Variants of a minibinder against carboxymethylenebutenolidase

The binder covers a mostly helical patch on carboxymethylenebutenolidase from Alphaproteobacteria. Alanine, proline, phenylalanine and valine form its nonpolar middle, flanked by a glutamate and a glutamine, and a neighbouring loop presents an aspartate and a histidine. Nothing here is measured experimentally: structures and binding outcomes alike are computational predictions.

Target sequence: MGQMIKLTAADGVTIGAYKAEPDGAPRGAIVLLQEIFGVNAHIRRVADRFAGDGYLVVAPALFDRVEPDVELGYDAEAFPAAVALVQRVDHAKTPLDVAAAVTAASEGGKVAVVGYCWGGSLAYDAACSAAGVTAAVGYYGGNIAKSLDRTPKVPLILHFGEHDDHIPLRDVDAIRAVLPDVPIYTYDAGHGFNCDARAAFDEPSAAKALERTLAFLSETVG

Starting binder, 86 residues: SSPSEQLVRLVRRTLRYLESFMDFRRERNELSPDQERAAEAAHRDLKALYDYTKRNRNLSPDELRRNKEELDRILARITDVFRPFV

This is the structural model for those sequences.
Amino acid sequence: MGQMIKLTAADGVTIGAYKAEPDGAPRGAIVLLQEIFGVNAHIRRVADRFAGDGYLVVAPALFDRVEPDVELGYDAEAFPAAVALVQRVDHAKTPLDVAAAVTAASEGGKVAVVGYCWGGSLAYDAACSAAGVTAAVGYYGGNIAKSLDRTPKVPLILHFGEHDDHIPLRDVDAIRAVLPDVPIYTYDAGHGFNCDARAAFDEPSAAKALERTLAFLSETVG
Amino acid sequence: SSPSEQLVRLVRRTLRYLESFMDFRRERNELSPDQERAAEAAHRDLKALYDYTKRNRNLSPDELRRNKEELDRILARITDVFRPFV
Repeated sequence: MGQMIKLTAADGVTIGAYKAEPDGAPRGAIVLLQEIFGVNAHIRRVADRFAGDGYLVVAPALFDRVEPDVELGYDAEAFPAAVALVQRVDHAKTPLDVAAAVTAASEGGKVAVVGYCWGGSLAYDAACSAAGVTAAVGYYGGNIAKSLDRTPKVPLILHFGEHDDHIPLRDVDAIRAVLPDVPIYTYDAGHGFNCDARAAFDEPSAAKALERTLAFLSETVG
Repeated sequence: SSPSEQLVRLVRRTLRYLESFMDFRRERNELSPDQERAAEAAHRDLKALYDYTKRNRNLSPDELRRNKEELDRILARITDVFRPFV
């Protein structure tokens, strides 16, 4: 069980973050990047699971510049609210918040960025900038195919659903073509297949992706 | 607040979000003609549902269920409109 902390970005803005600490000395650290629904119960459970795996975890509340304390569920009415929030985000400022989270997480050792959906695209961005980041993992990042003018400077793995109605397979093919050395895994699943609170949840795919993510983290950050 | 009042507030909030989306994307010329038509159709139906639920603040359990089901159908259409942008 973690707790909310405050982060101060380089431009002086303060945001919240969920911090989950492992028992004993951390084996490494994770900056955990949200979907479009806030640092909600699902993201906190993911953070707690990684803390149970031995990592210090910091999940920055990336909507706090727009609206504080956003926690959306996954019912049908949550989706329009989430889209409205993400439309209001000044995306030039999001890297400052991620960087503040990386700084906070670094007390736990080498830092990986792990992100889901919007956070998956942000994890790709973090791998390309590599400021204090050792490794990255992106789950169903919808904007990655549009960002291939920048390439990763650190180890990266990516997970995609084959039936993702946000991310066509041609986008995954484009990523593979530009980044042949990045492991890219696909699953018989849709968008959000890792989220056990969503209808798209696919337990076999989520379990396999987690296995691959944990093996990758062990090899990169500890 | 009552279940009927909660439904009115939910429909109103959803309507505001759809309108904000449409304004945002129109300003940027990001909606295709098909997307524009789908958004307008969803907006029209959601506005009608808002007007109905606003006027009918003491719905029975069956009426509440039917109106929530209508909202859910509209939300599915809104989701289809939003999906390419998320």

The starting binder meets this surface mainly through helices 1 and 3. Its Y17, L75 and F82 lie against the nonpolar middle around target P80, joined by V86 from a loop. At the margins, binder L10 and K68 meet target E77, binder F24 and R25 meet target Q87, and binder R83 reaches target D165 and H166.

1. Introduced into the starting design, K68D produces a predicted loss in binding. K68, on binder helix 3, forms a salt bridge with target E77, and the aspartate variant cannot be placed on the target with confidence. The likely cause is that two negative charges now meet where opposite charges attracted. The starting design is kept.

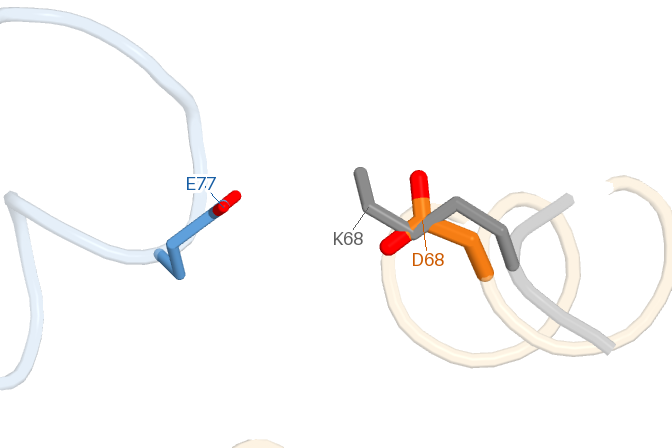
K68D is laid onto the earlier design's pose, with the old side chain in gray, the new one in orange and target E77 in blue. Only one of the repeated predictions is pictured each time, with dashes for its possible hydrogen bonds; the text counts only contacts that most of the models share.

2. When F24L is introduced into the starting design, predicted binding is weakened. F24, on binder helix 1, rests against target Q87, and with leucine no reliable binding arrangement emerges. Leucine is still hydrophobic, but it is smaller and lacks the flat ring, so it may cover the glutamine less well. F24 stays.

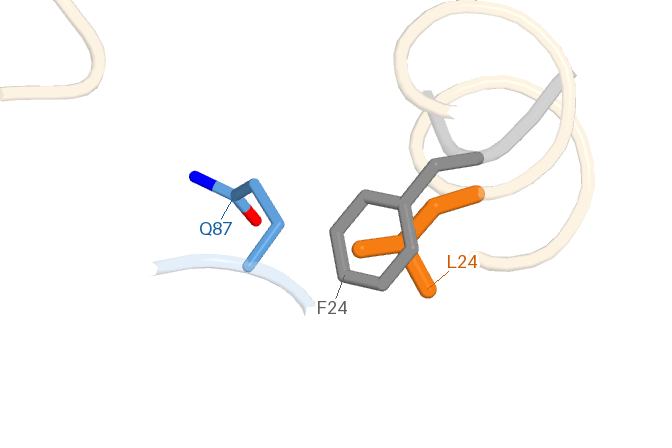
The F24L mutation is shown beside target Q87.

3. Following F21D, the target is expected to be bound less well than by the starting design. F21, on binder helix 1, only grazes target V83 and Q87, yet the variant's position on the target becomes uncertain. A carboxylate may be costly so near a nonpolar surface, or the ring may support neighbouring binder side chains. The mutation is dropped.

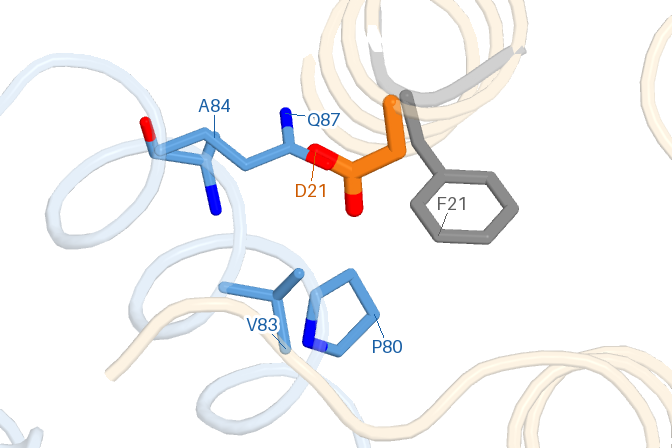
F21D is overlaid on the earlier design's pose, with target P80, V83, A84 and Q87.

4. The binder is altered by R83K, and its modelled grip on the target tightens. At this helix 3 position, arginine and lysine both lie against target D165 and H166, and both form a salt bridge with D165. The positive charge is preserved on a slimmer side chain, but the contacts do not explain the gain. R83K is carried forward.

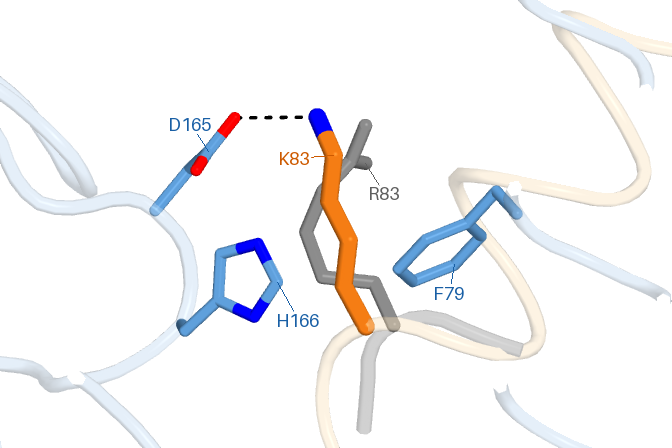
R83K is shown with target F79, D165 and H166.

5. In the predictions, E36D appears to be neutral. The position is on binder helix 2, and neither residue makes a lasting contact with the target. Shortening a side chain there while keeping its charge plausibly leaves the interface alone. The best design so far keeps E36.

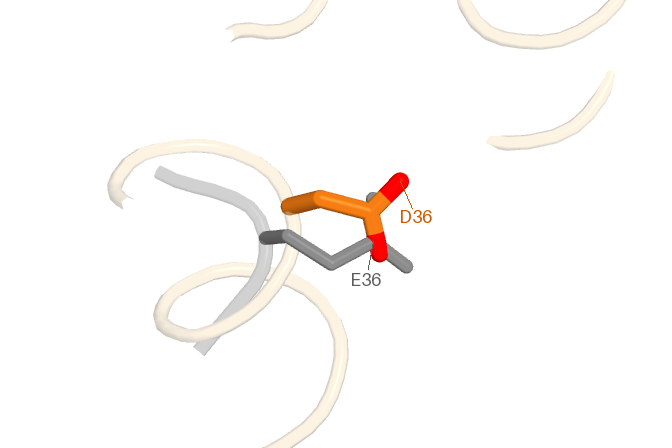
E36D is shown in close-up, with no target residue near enough to be drawn.

6. The computed verdict on F24N is a setback, and a large one. The binder loses the ring that lies against target Q87, and the variant has no dependable placement. Asparagine could in principle hydrogen-bond to glutamine, but this round and the milder loss with leucine suggest that the position depends on nonpolar bulk. Asparagine is also a poor helix former. F24 is retained.

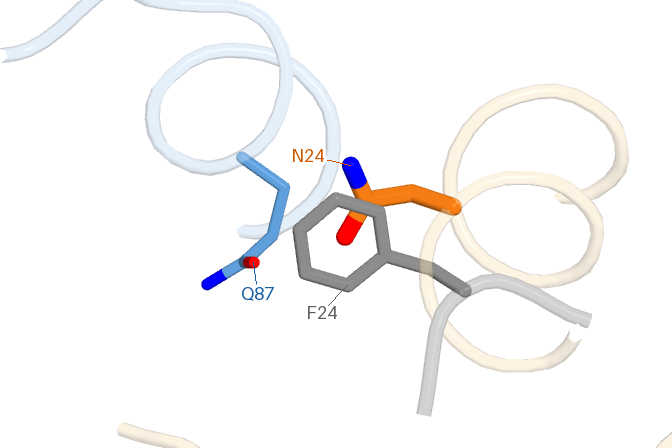
F24N is shown next to target Q87.

7. Introduced into the best design so far, R25E produces a large loss in predicted binding. R25, on binder helix 1, hydrogen-bonds to target Q87 in the starting model but only brushes it in the current one. The glutamate variant cannot be positioned reliably. So light a contact does not explain so large a loss, and the charge reversal may instead disturb wider electrostatics or the binder itself. R25 stays.

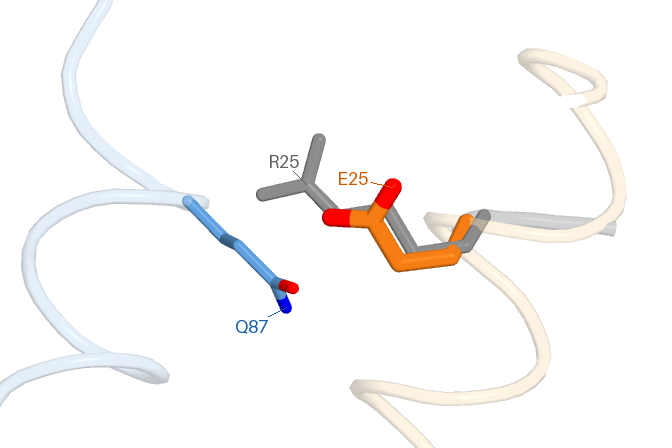
R25E is laid onto the earlier design's pose near target Q87.

8. When F24I is introduced into the best design so far, modelled binding is weakened. Isoleucine sits against target Q87 as phenylalanine does, and binder R25 now also settles against Q87, without making up the difference. With leucine, asparagine and isoleucine all falling short, the broad aromatic face is probably what suits this site. The binder keeps F24.

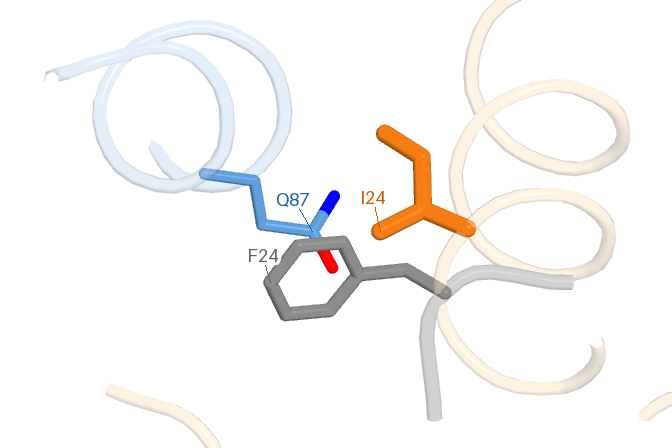
F24I is shown with target Q87.

9. Following F82I, the target is predicted to be bound far less well than by the best design so far. F82, on binder helix 3, nestles against target F79, P80 and V83, whereas the variant yields no convincing complex. Isoleucine is nonpolar too, so shape is the likelier problem: it is shorter and branches next to the backbone, which may keep it from reaching this surface. The mutation is discarded.

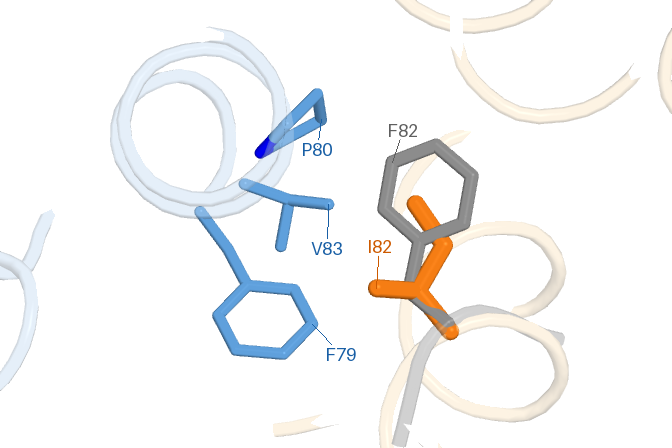
F82I is shown with target F79, P80 and V83.

10. The binder is altered by F82M, and its predicted grip tightens greatly. Methionine contacts target F79, P80 and V83, just as phenylalanine does, so the partners alone do not account for the gain. A long, unbranched, flexible chain may follow this nonpolar surface more closely than either a rigid ring or the short, branched isoleucine. F82M is carried forward alongside R83K.

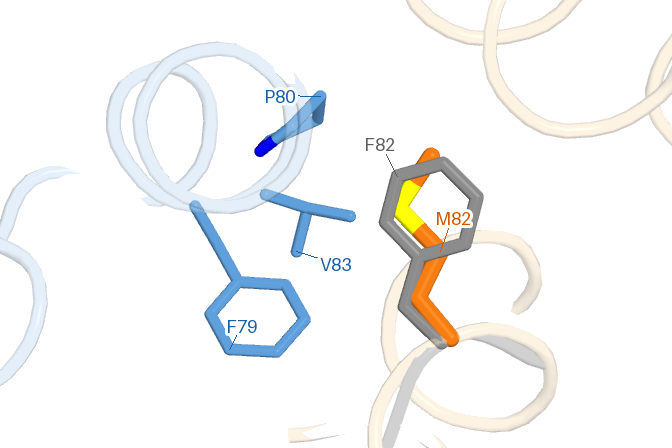
F82M is shown with target F79, P80 and V83.

11. By computation, K83I appears to leave binding about the same. Binder K83 lies against target D165 and H166, with a salt bridge to the former and, in this design, a backbone hydrogen bond to the latter. Isoleucine loses these polar links but still touches both residues and adds target F79. The extra nonpolar contact may offset the loss, which suggests that the charge is not essential. K83 is kept.

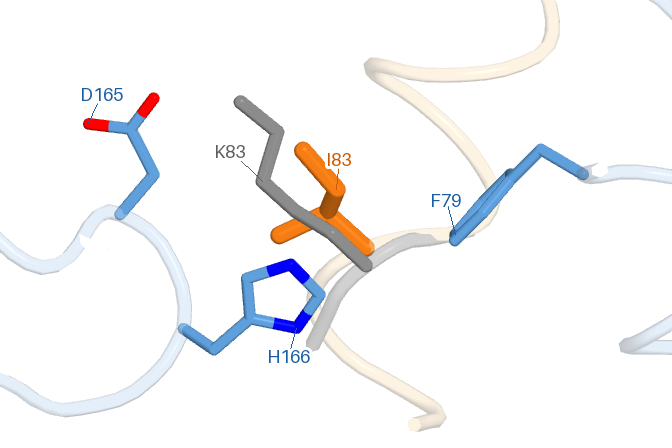
K83I is shown beside target F79, D165 and H166.

12. S20G amounts to a neutral change in predicted binding. At this position on binder helix 1, serine and glycine alike make only glancing contact with target Q87. The hydroxyl seems to contribute little, and glycine's tendency to loosen a helix has no evident cost here. The best design so far keeps S20.

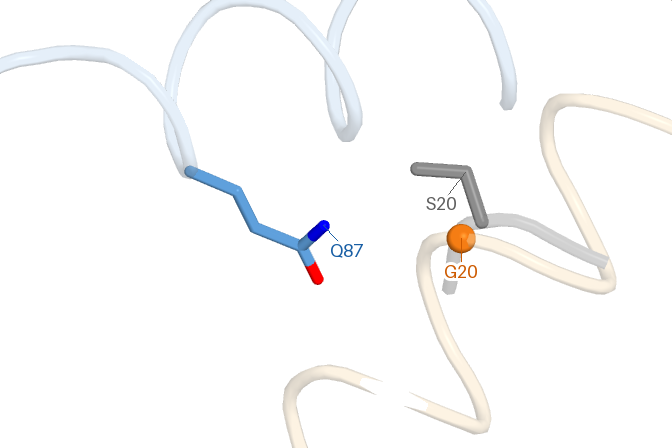
S20G is shown near target Q87.

13. Introduced into the best design so far, I78L produces a loss in computed binding. Both residues, on binder helix 3, only skim target P80, so the contacts offer no explanation. Moving the side chain's branch point may alter how the binder's own helices fit together. I78 stays.

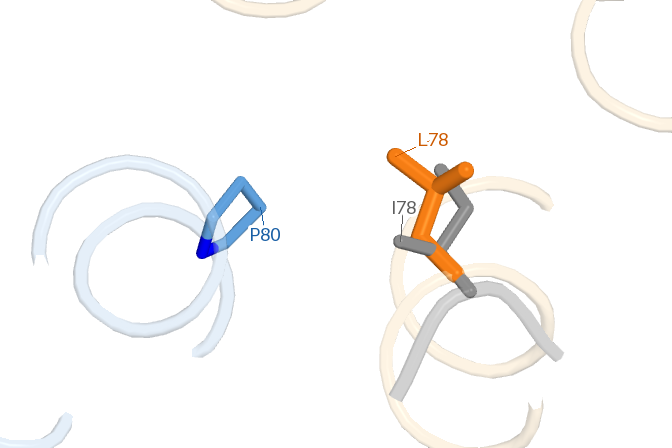
I78L is shown with target P80.

14. When T79Y is introduced into the best design so far, predicted binding is improved. T79, on binder helix 3, rests against the target's F79. Tyrosine keeps that contact, extends to target H166, and hydrogen-bonds to both D165 and H166. The gain plausibly comes from pairing a ring that suits the nonpolar patch with a hydroxyl that suits the polar loop. T79Y joins F82M and R83K.

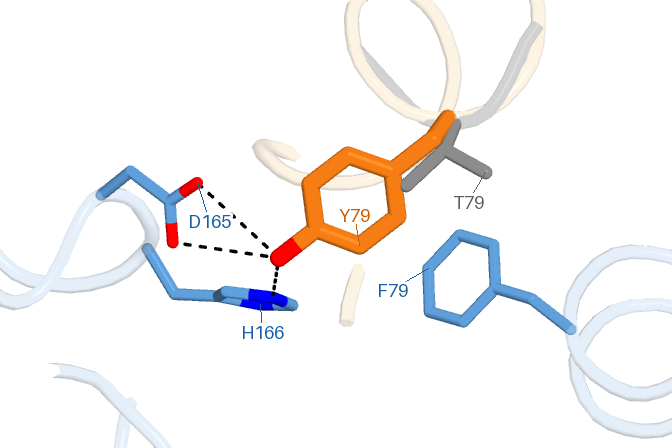
T79Y is shown with target F79, D165 and H166.

15. Following Y17W, the target is expected to be bound much more weakly than by the best design so far. Y17, on binder helix 1, lies across target P80, A81 and A84, and the tryptophan variant has no trustworthy placement. These small target residues allow a close approach, which probably leaves too little room for the larger indole. Y17 is retained.

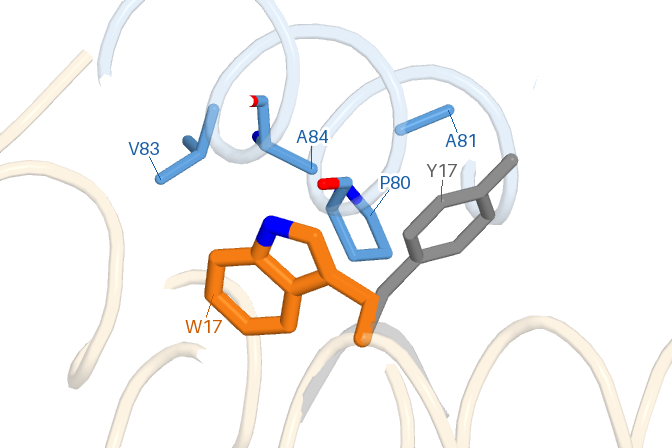
Y17W is overlaid on the earlier design's pose, with target P80, A81, V83 and A84.

16. The binder is altered by L10A, and its modelled grip stays about as it was. L10, on binder helix 1, leans on target E77, which alanine hardly reaches. Meanwhile binder R13 gains a salt bridge with E77, and this may compensate for the lost packing. The mutation is not carried forward.

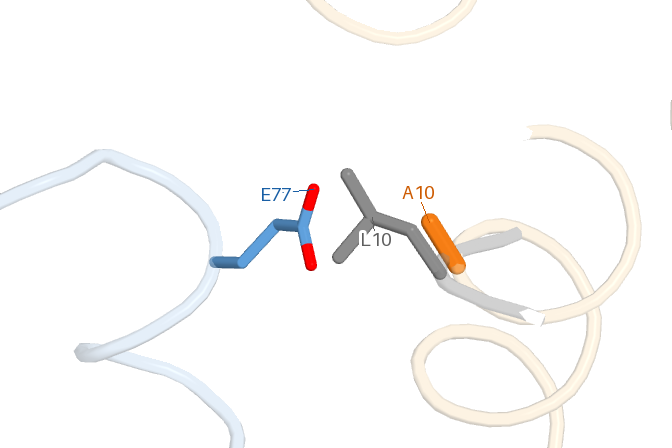
L10A is shown beside target E77.

The best design overall carries T79Y, F82M and R83K. It is predicted to bind far better than the starting design, and its interface is modelled with confidence.

Final sequence: SSPSEQLVRLVRRTLRYLESFMDFRRERNELSPDQERAAEAAHRDLKALYDYTKRNRNLSPDELRRNKEELDRILARIYDVMKPFV

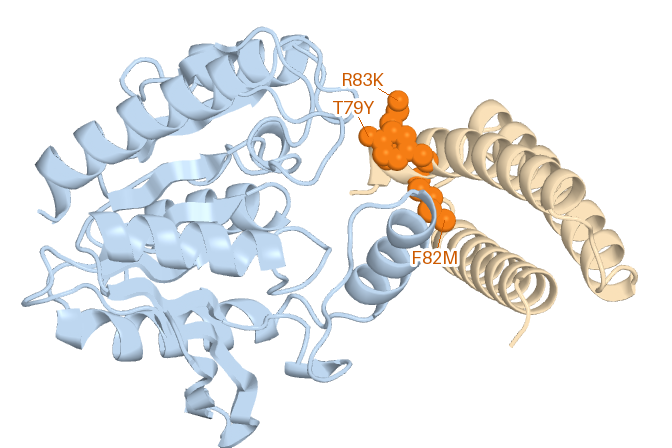
The whole final complex is shown with the target in pale blue, the binder in pale orange and the side chains changed by T79Y, F82M and R83K as orange spheres.

The predictions favor a binder that fits closely over the target's nonpolar stretch from F79 to A84. Binder position 82 does best with flexible methionine, less well with phenylalanine and worst with isoleucine. Position 17 prefers tyrosine to the bulkier tryptophan, and position 24 prefers phenylalanine against target Q87 to any aliphatic or polar replacement tried. Binder L75, on target A76, E77 and P80, and binder V86, on target I36, F79 and V83, complete the nonpolar cover, though neither is varied here.

At the target's D165 and H166, the predictions favor a hydrogen-bonding tyrosine at binder position 79. At position 83 they favor lysine over arginine, with isoleucine about equal to lysine when tested alongside T79. Binder positions 10, 20 and 36 each tolerate the smaller residue tried.

The predictions argue against acidic replacements for binder F21, R25 and K68, although the K68 salt bridge is not among the final model's contacts. They also discourage treating light contact as freedom to mutate: binder F21, R25 and I78 scarcely meet the target, yet the replacement tried at each weakens predicted binding.